# Shaping a minibinder against a DUF1697 protein

Let's begin with a tryptophan. It sits in a helix of our target, a bacterial DUF1697 domain-containing protein, among aliphatic side chains and close to an arginine. Facing it is an 85-residue minibinder. Every structure and outcome here is computed, not measured.

Target: MSSSPRSACRTCDHCSRAATSFFGVTATTPHRTASDWKTVLADNPFPEEAERDPSHLLVMFLKDAPDREQVTALQKAITGREVVRAKGRHAYVVYPDGIGRSRLTSALIEKKLTTRGTGRNWNTVVKIGALAGAS

Starting binder: MIKVKVEYRKGGKEYILYLEGDDPDEIADVISRRYKHMKGKLLKFTFEDEKGNTLTLYVKASKKSEEWIKQKVLNKLDELLIKYA

Here is the predicted structure of the unmutated complex.
């Protein structure tokens, strides 16, 4: 039987069957609007680092807002010079010595804040924020 | 409803994964957790918003971390949703 490639599965059993549907967005994790992106930019507690060294300022986009005790526990777990501040569902992290060599990984942040998240450096946040401003 | 198609080759066979949902963070998260099963030379992502607008992302997956893939997917989803809002 020919296994010619197709852009979508066409009823053959050896084609991919890995289509996955996720029903319903939970009420706790809506996508971010243009206004939300503007707020992320405005809430940045590290404006000097954003200007001076934006590739070493990370914003963790979290599924849940951490409480103060969780942020304190995270700060206490830091062995380097990194600084963490949280606002809403976002954690701002300064990496004075760079992200790549840091022991303050996304995994540790997620563990101490007990939530999943995705980090973006400030350059990326500004780029997407500019798109939000244009709309 | 966001729709995502992921196309990749593995072991000489072609695979397509379809996802849909309303939460781009969840979609990116699911993709990142499945990344190790998609290992190959090239992943092609097609993202579609509810109006039918699309963006395409190509990723060379063999040397990229799950976090890197998650970031790339989420960034493209955010771009799609903001650009065509």

The binder's second helix lies against the target's Trp37, Arg120 and Ile128, with its first helix and second strand alongside. Throughout, mutated residues are the binder's, and the partners they touch are the target's. The starting design is our first lead.

## Pro24 to Thr, Glu26 to Val

The predicted call on this pair: no difference. In the first helix, position 24 gives up packing on His31 and just grazes Arg120, while Val26 finds Phe23. The binder shifts, apparently trading one contact for another, and we keep the current lead.

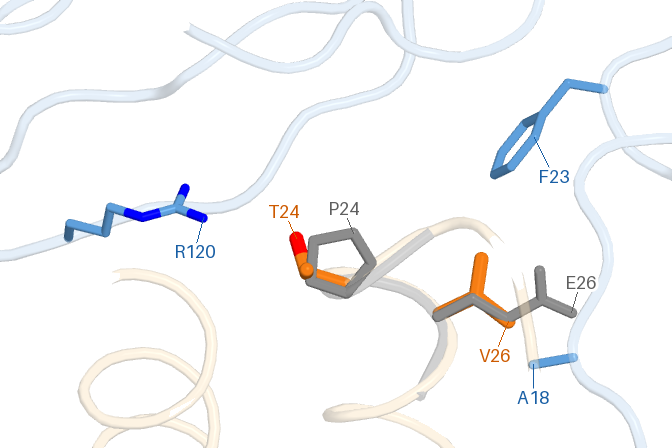
Pro24 to Thr and Glu26 to Val near target Phe23 and Arg120, old binder overlaid on the new pose, with old side chains gray, new ones orange and target residues blue. The close-ups each come from a single predicted structure, whose polar contacts are dashed; the text counts only contacts that most of the models share.

## Glu67 to Thr, Asp78 to Val

Introduce these second-helix mutations and you get no shift in predicted binding. Thr67 loses only faint contacts. Asp78 packs on Trp37 and Ile128 and forms a salt bridge with Arg120; valine instead meets Leu131 and Ala132 in a different pose. Hydrophobic packing may compensate, but neither mutation is kept.

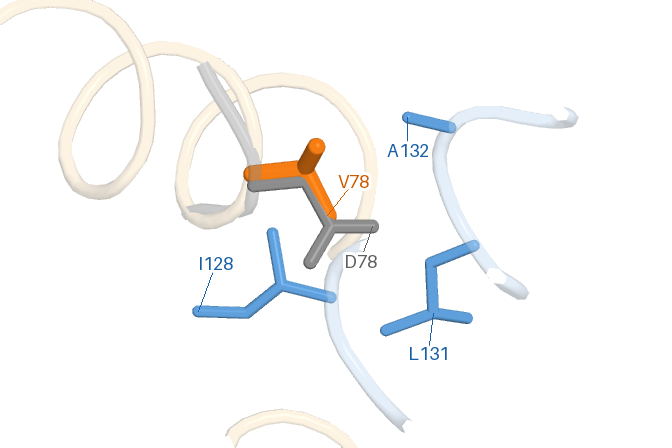
Asp78 to Val with target Ile128, Leu131 and Ala132, old binder overlaid on the new pose.

## Leu19 to Gly, Asp25 to Ala

Following these mutations, the target is expected to be bound worse than by the current lead. Leu19 covers Phe22 and Asp25 pairs with Arg32. The small replacements can do neither job, which may be why no reliable pose emerges.

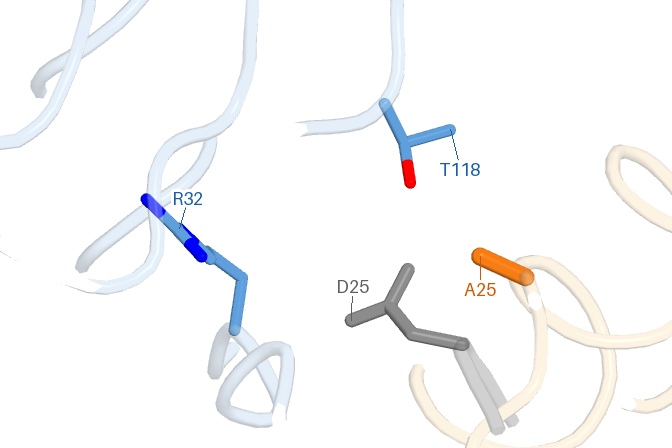
Asp25 to Ala with target Arg32 and Thr118.

## Leu17 to Phe, Arg34 to Tyr

Here the computed call is a tie. Leu17, in the second strand, only brushes Ala18 and Thr20, and neither new aromatic ring finds a steady partner. The lead stands.

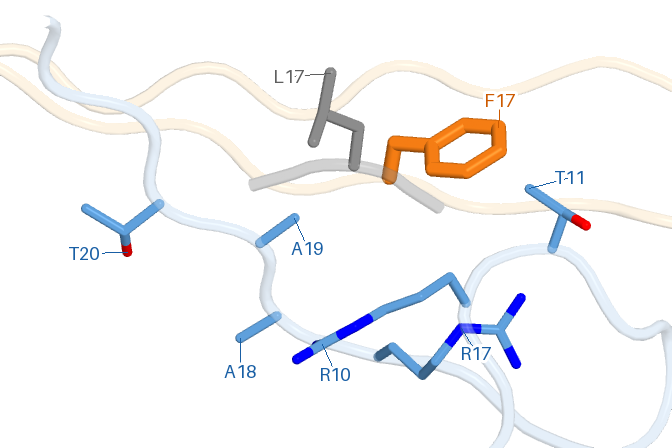
Leu17 to Phe near target Ala18, Ala19 and Thr20.

## Leu74 to Phe, Leu81 to Asn

Make these mutations and predicted binding declines. In the lead, Leu74 rests on Thr118 and Arg120, and Leu81 on His31. The variant has no dependable pose; either the bulky ring or the polar amide could spoil the fit.

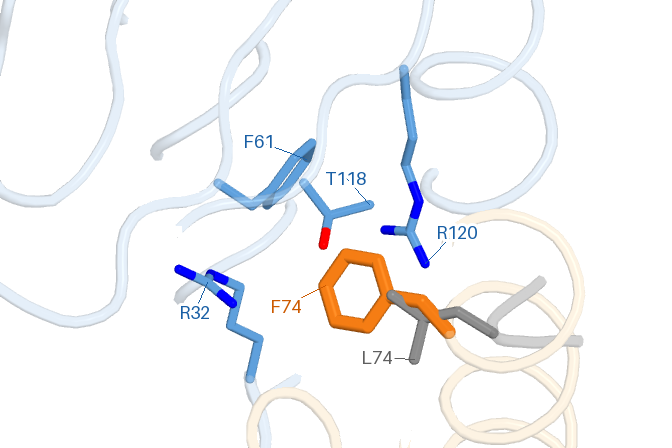
Leu74 to Phe near target Thr118 and Arg120.

## Asp22 to Glu, Tyr58 to Arg

With this pair, modelled binding improves, and both mutations enter the current lead. Loop residue 22 goes from grazing Val25 and His31 to a backbone hydrogen bond with Thr29; position 58 stays out of contact. Elsewhere, binder Asp23 gains a salt bridge with Lys63, Asp25 packs on Thr118 and Ile82 on Ile128, though Leu74 leaves Arg120. The benefit may lie in this broader reseating.

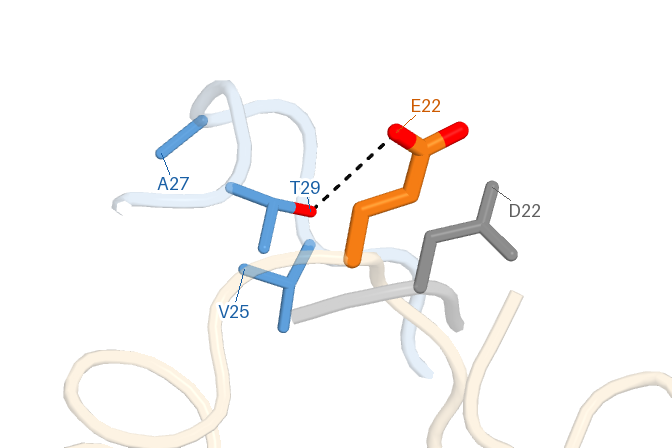
Asp22 to Glu with target Val25, Ala27 and Thr29.

## Leu74 to Val, Asp78 to Asn

The predicted call: far worse, with no trustworthy pose. Valine shortens the side chain lying on Thr118, and asparagine removes the charge that pairs with Arg120. Both are plausible costs, and we cannot separate them.

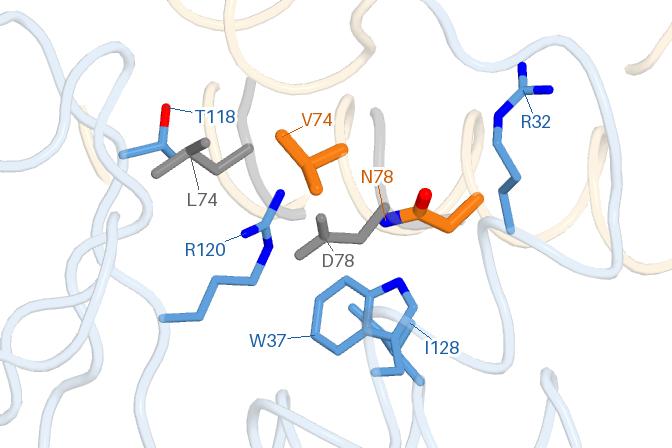
Leu74 to Val and Asp78 to Asn near target Trp37, Thr118 and Arg120.

## Glu14 to Trp, Asn75 to Ser

Introduce these and you get a large predicted improvement, so both are carried forward. Trp14 merely brushes Cys15, where glutamate had no steady partner. Asn75 by now only skims Thr124 and Ile128, whereas serine's hydroxyl hydrogen-bonds to Lys127. That bond is the likelier explanation, though the mutations arrive together.

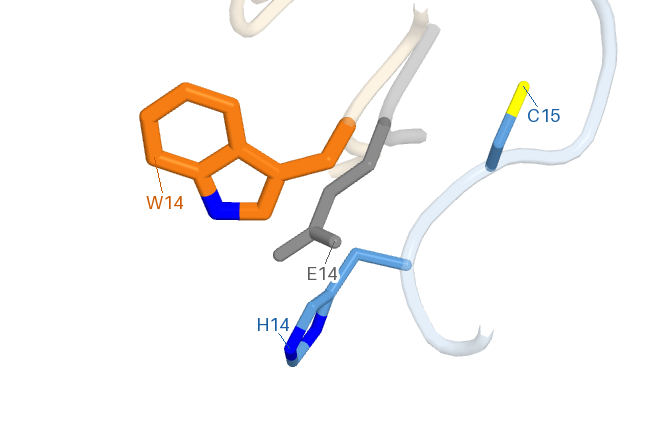
Glu14 to Trp near target His14 and Cys15, old binder overlaid on the new pose.

## Tyr18 to Phe, Ile82 to Ala

Following these mutations, the target should be bound far worse, according to the prediction. Strand residue 18 keeps Thr20 and Ser21 and gains Phe22, but loses its backbone bond to Ala19. Ala82 retains Leu131 and Ala132 without reaching Trp37 or Ile128. The pose shifts and binder Ser75 loses Lys127, so several losses may add up.

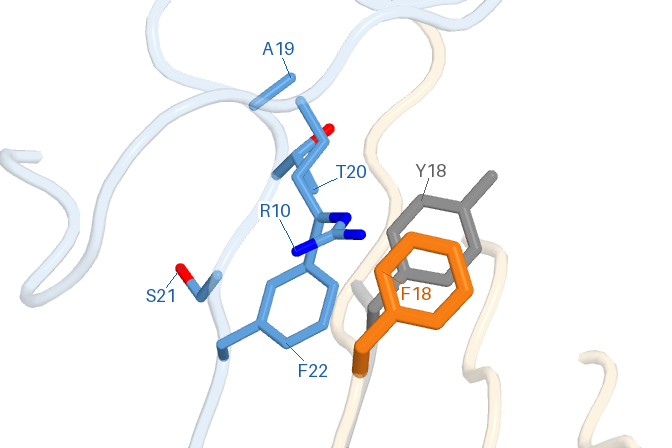
Tyr18 to Phe with target Ala19, Thr20, Ser21 and Phe22.

## Asp23 to Asn, Leu74 to Ile

The computed call on this pair is much worse. Asp23 packs on Pro30 and pairs with Lys63; neutral asparagine only grazes Thr29. Position 74 swaps Thr118 for Arg120 as the binder moves. Either the lost charge or isoleucine's branching could be responsible.

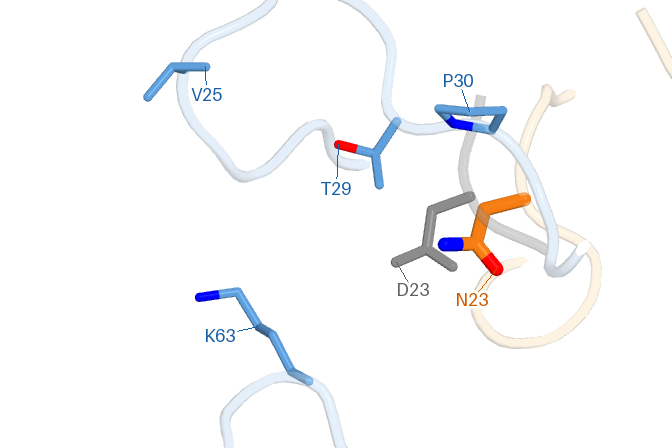
Asp23 to Asn near target Thr29, Pro30 and Lys63.

## Asp25 to Ser, Arg34 to His

Bring these in and predicted binding falls sharply. Serine preserves the packing and hydrogen bond with Thr118, but not the salt bridge Asp25 now makes with Arg120. Position 34 has no steady contact either way, which points, without proof, to the missing charge.

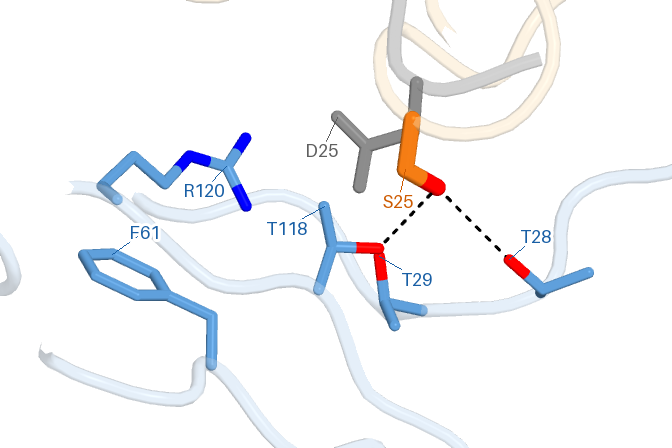
Asp25 to Ser with target Thr118 and Arg120.

## Thr46 to Ile, Glu50 to Lys

After these mutations, the target is expected to be held about as well as before. Both positions, in the third strand and a loop, stay off the interface. Neither mutation is kept.

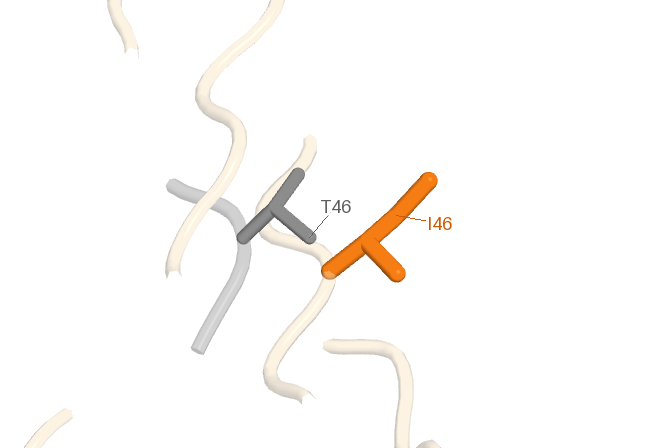
Thr46 to Ile, with no target residue close enough to draw.

## Lys13 to Gln, Asp78 to Arg

The prediction here: far worse, with no settled pose. Lys13 hardly touches Ser16, so suspicion falls on position 78, where a long, positive side chain replaces the acidic partner of Arg120. Repulsion and crowding are both plausible.

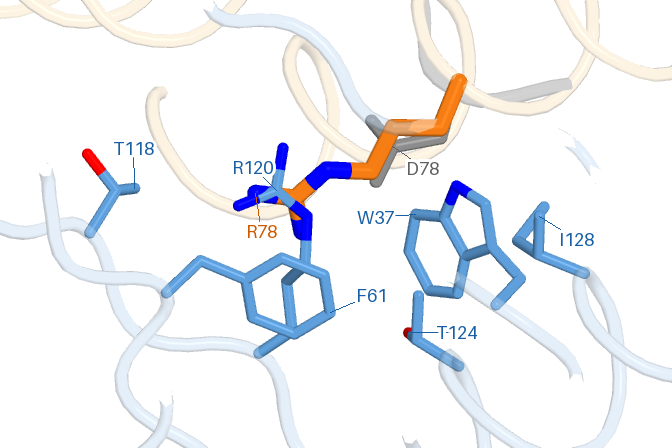
Asp78 to Arg near target Trp37, Arg120 and Ile128, overlaid on the earlier design's pose.

## Gln71 to Lys, Leu81 to Phe

Introduce these second-helix mutations and you get a steep predicted decline, and no credible pose. Gln71 hydrogen-bonds to the backbone of Gly119, a fit lysine may not reproduce. Leu81 no longer has a steady contact, but a larger ring there might intrude.

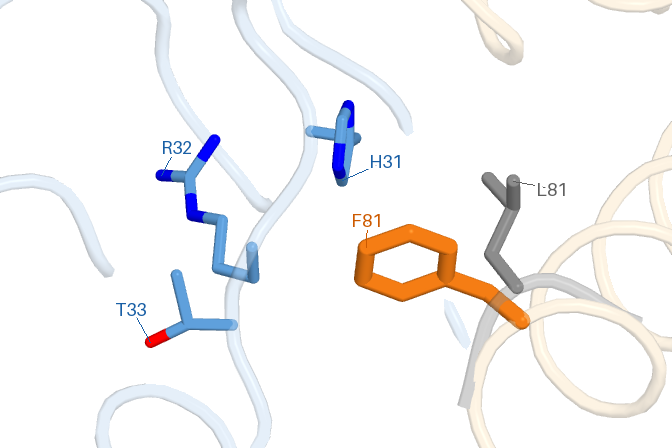
Leu81 to Phe near target His31, Arg32 and Thr33, overlaid on the earlier design's pose.

## Ser75 to Glu, Ile82 to Ala

Following this pair, modelled binding matches the current lead, which stays. Glu75 turns the hydrogen bond with Lys127 into a salt bridge. Ala82 again loses Trp37 and Ile128, but its backbone bonds to Ser135, and in the shifted pose binder Asp25 and Asp29 pair with Arg32 and Arg116. So alanine can be tolerated here, perhaps because polar contacts compensate.

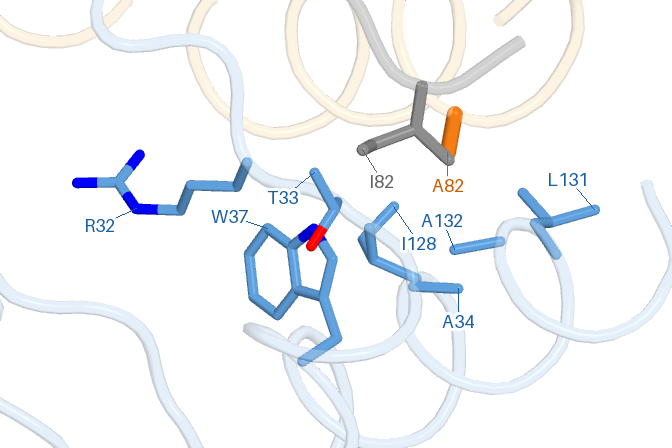
Ile82 to Ala near target Trp37, Ile128, Leu131 and Ala132.

## Trp14 to Glu, Leu81 to Val

The predicted call: better, and this becomes the current lead. Position 14 returns to glutamate, giving up its faint touch on Cys15, and position 81 has no steady partner before or after. The pose shifts, but these contacts don't explain the gain. Tryptophan looks dispensable, which strengthens the case for Ser75.

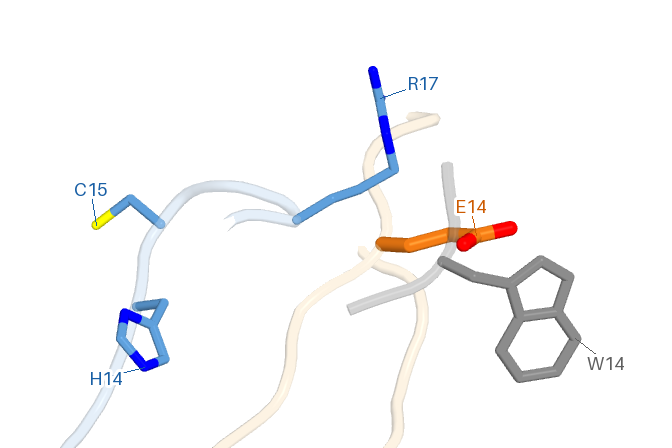
Trp14 to Glu near target His14, Cys15 and Arg17.

## Tyr15 to Glu, Glu22 to Thr

Make these mutations and expected binding holds level. Position 15 loses a glancing contact with His14, while Thr22 replaces light contacts with a backbone hydrogen bond to His31, something that needs no particular side chain. We keep the lead.

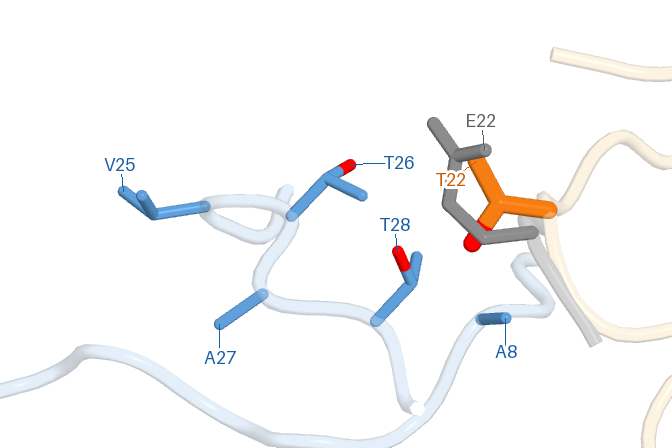
Glu22 to Thr near target Val25, Thr26 and Ala27.

## Leu17 to Val, Ile82 to Gly

With this pair, the target is predicted to be bound far worse, and no convincing pose appears. Leu17 has no steady partner, but Ile82 covers Trp37, Ile128, Leu131 and Ala132. Glycine removes that side chain entirely and tends to loosen helices, making it the likelier cause.

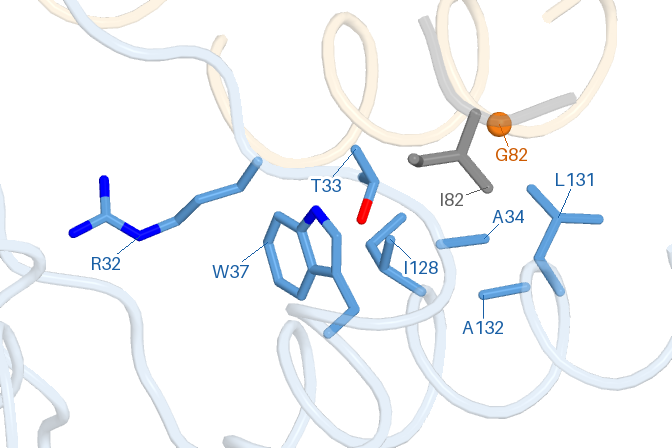
Ile82 to Gly near target Trp37, Ile128, Leu131 and Ala132, overlaid on the earlier design's pose.

## Glu26 to Asp, Leu74 to Glu

The computed call: far worse, with the pose left uncertain. Glu26 has no steady contact, whereas Leu74 packs on Thr118 and Arg120. Even beside an arginine, an acid seems a poor substitute for leucine's nonpolar shape.

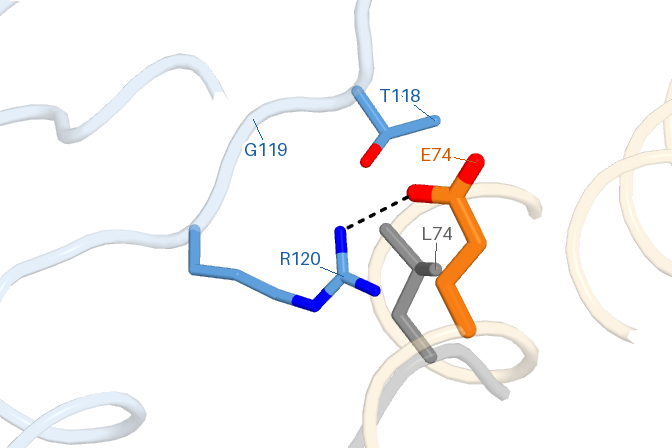
Leu74 to Glu near target Thr118, Gly119 and Arg120.

## What this target wants

The best design comes from Trp14 to Glu with Leu81 to Val. It differs from the start by Asp22 to Glu, Tyr58 to Arg, Asn75 to Ser and Leu81 to Val, and is predicted to bind far better, with a confidently modelled interface.

Final binder: MIKVKVEYRKGGKEYILYLEGEDPDEIADVISRRYKHMKGKLLKFTFEDEKGNTLTLRVKASKKSEEWIKQKVLSKLDELVIKYA

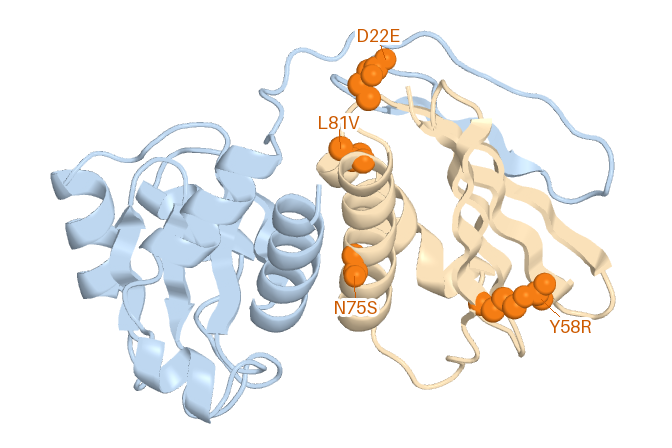
The final complex, target pale blue and binder pale orange, with side chains that differ from the start as orange spheres.

Because mutations come in pairs, preferences at single positions are inferences. The predictions favor acids facing the target's basic residues: binder Asp25 and Asp78 at Arg120, Asp23 at Lys63, and Glu79 at Lys127. Position 75 also engages Lys127, through serine or glutamate, and Gln71 bonds to the backbone of Gly119 and Asn121.

They also favor well-fitted hydrophobic side chains: leucine at binder position 74, against Thr118 and Arg120, and isoleucine at 82, over the patch around Trp37. Every variant replacing Leu74 fares worse in the models.

The predictions argue against neutralizing Asp23 or Asp25, and against lysine at 71, asparagine or arginine at 78, and glycine at 82. Valine at 78 and alanine at 82 each break even only with the binder repositioned, so what a side chain needs depends on how the whole helix sits.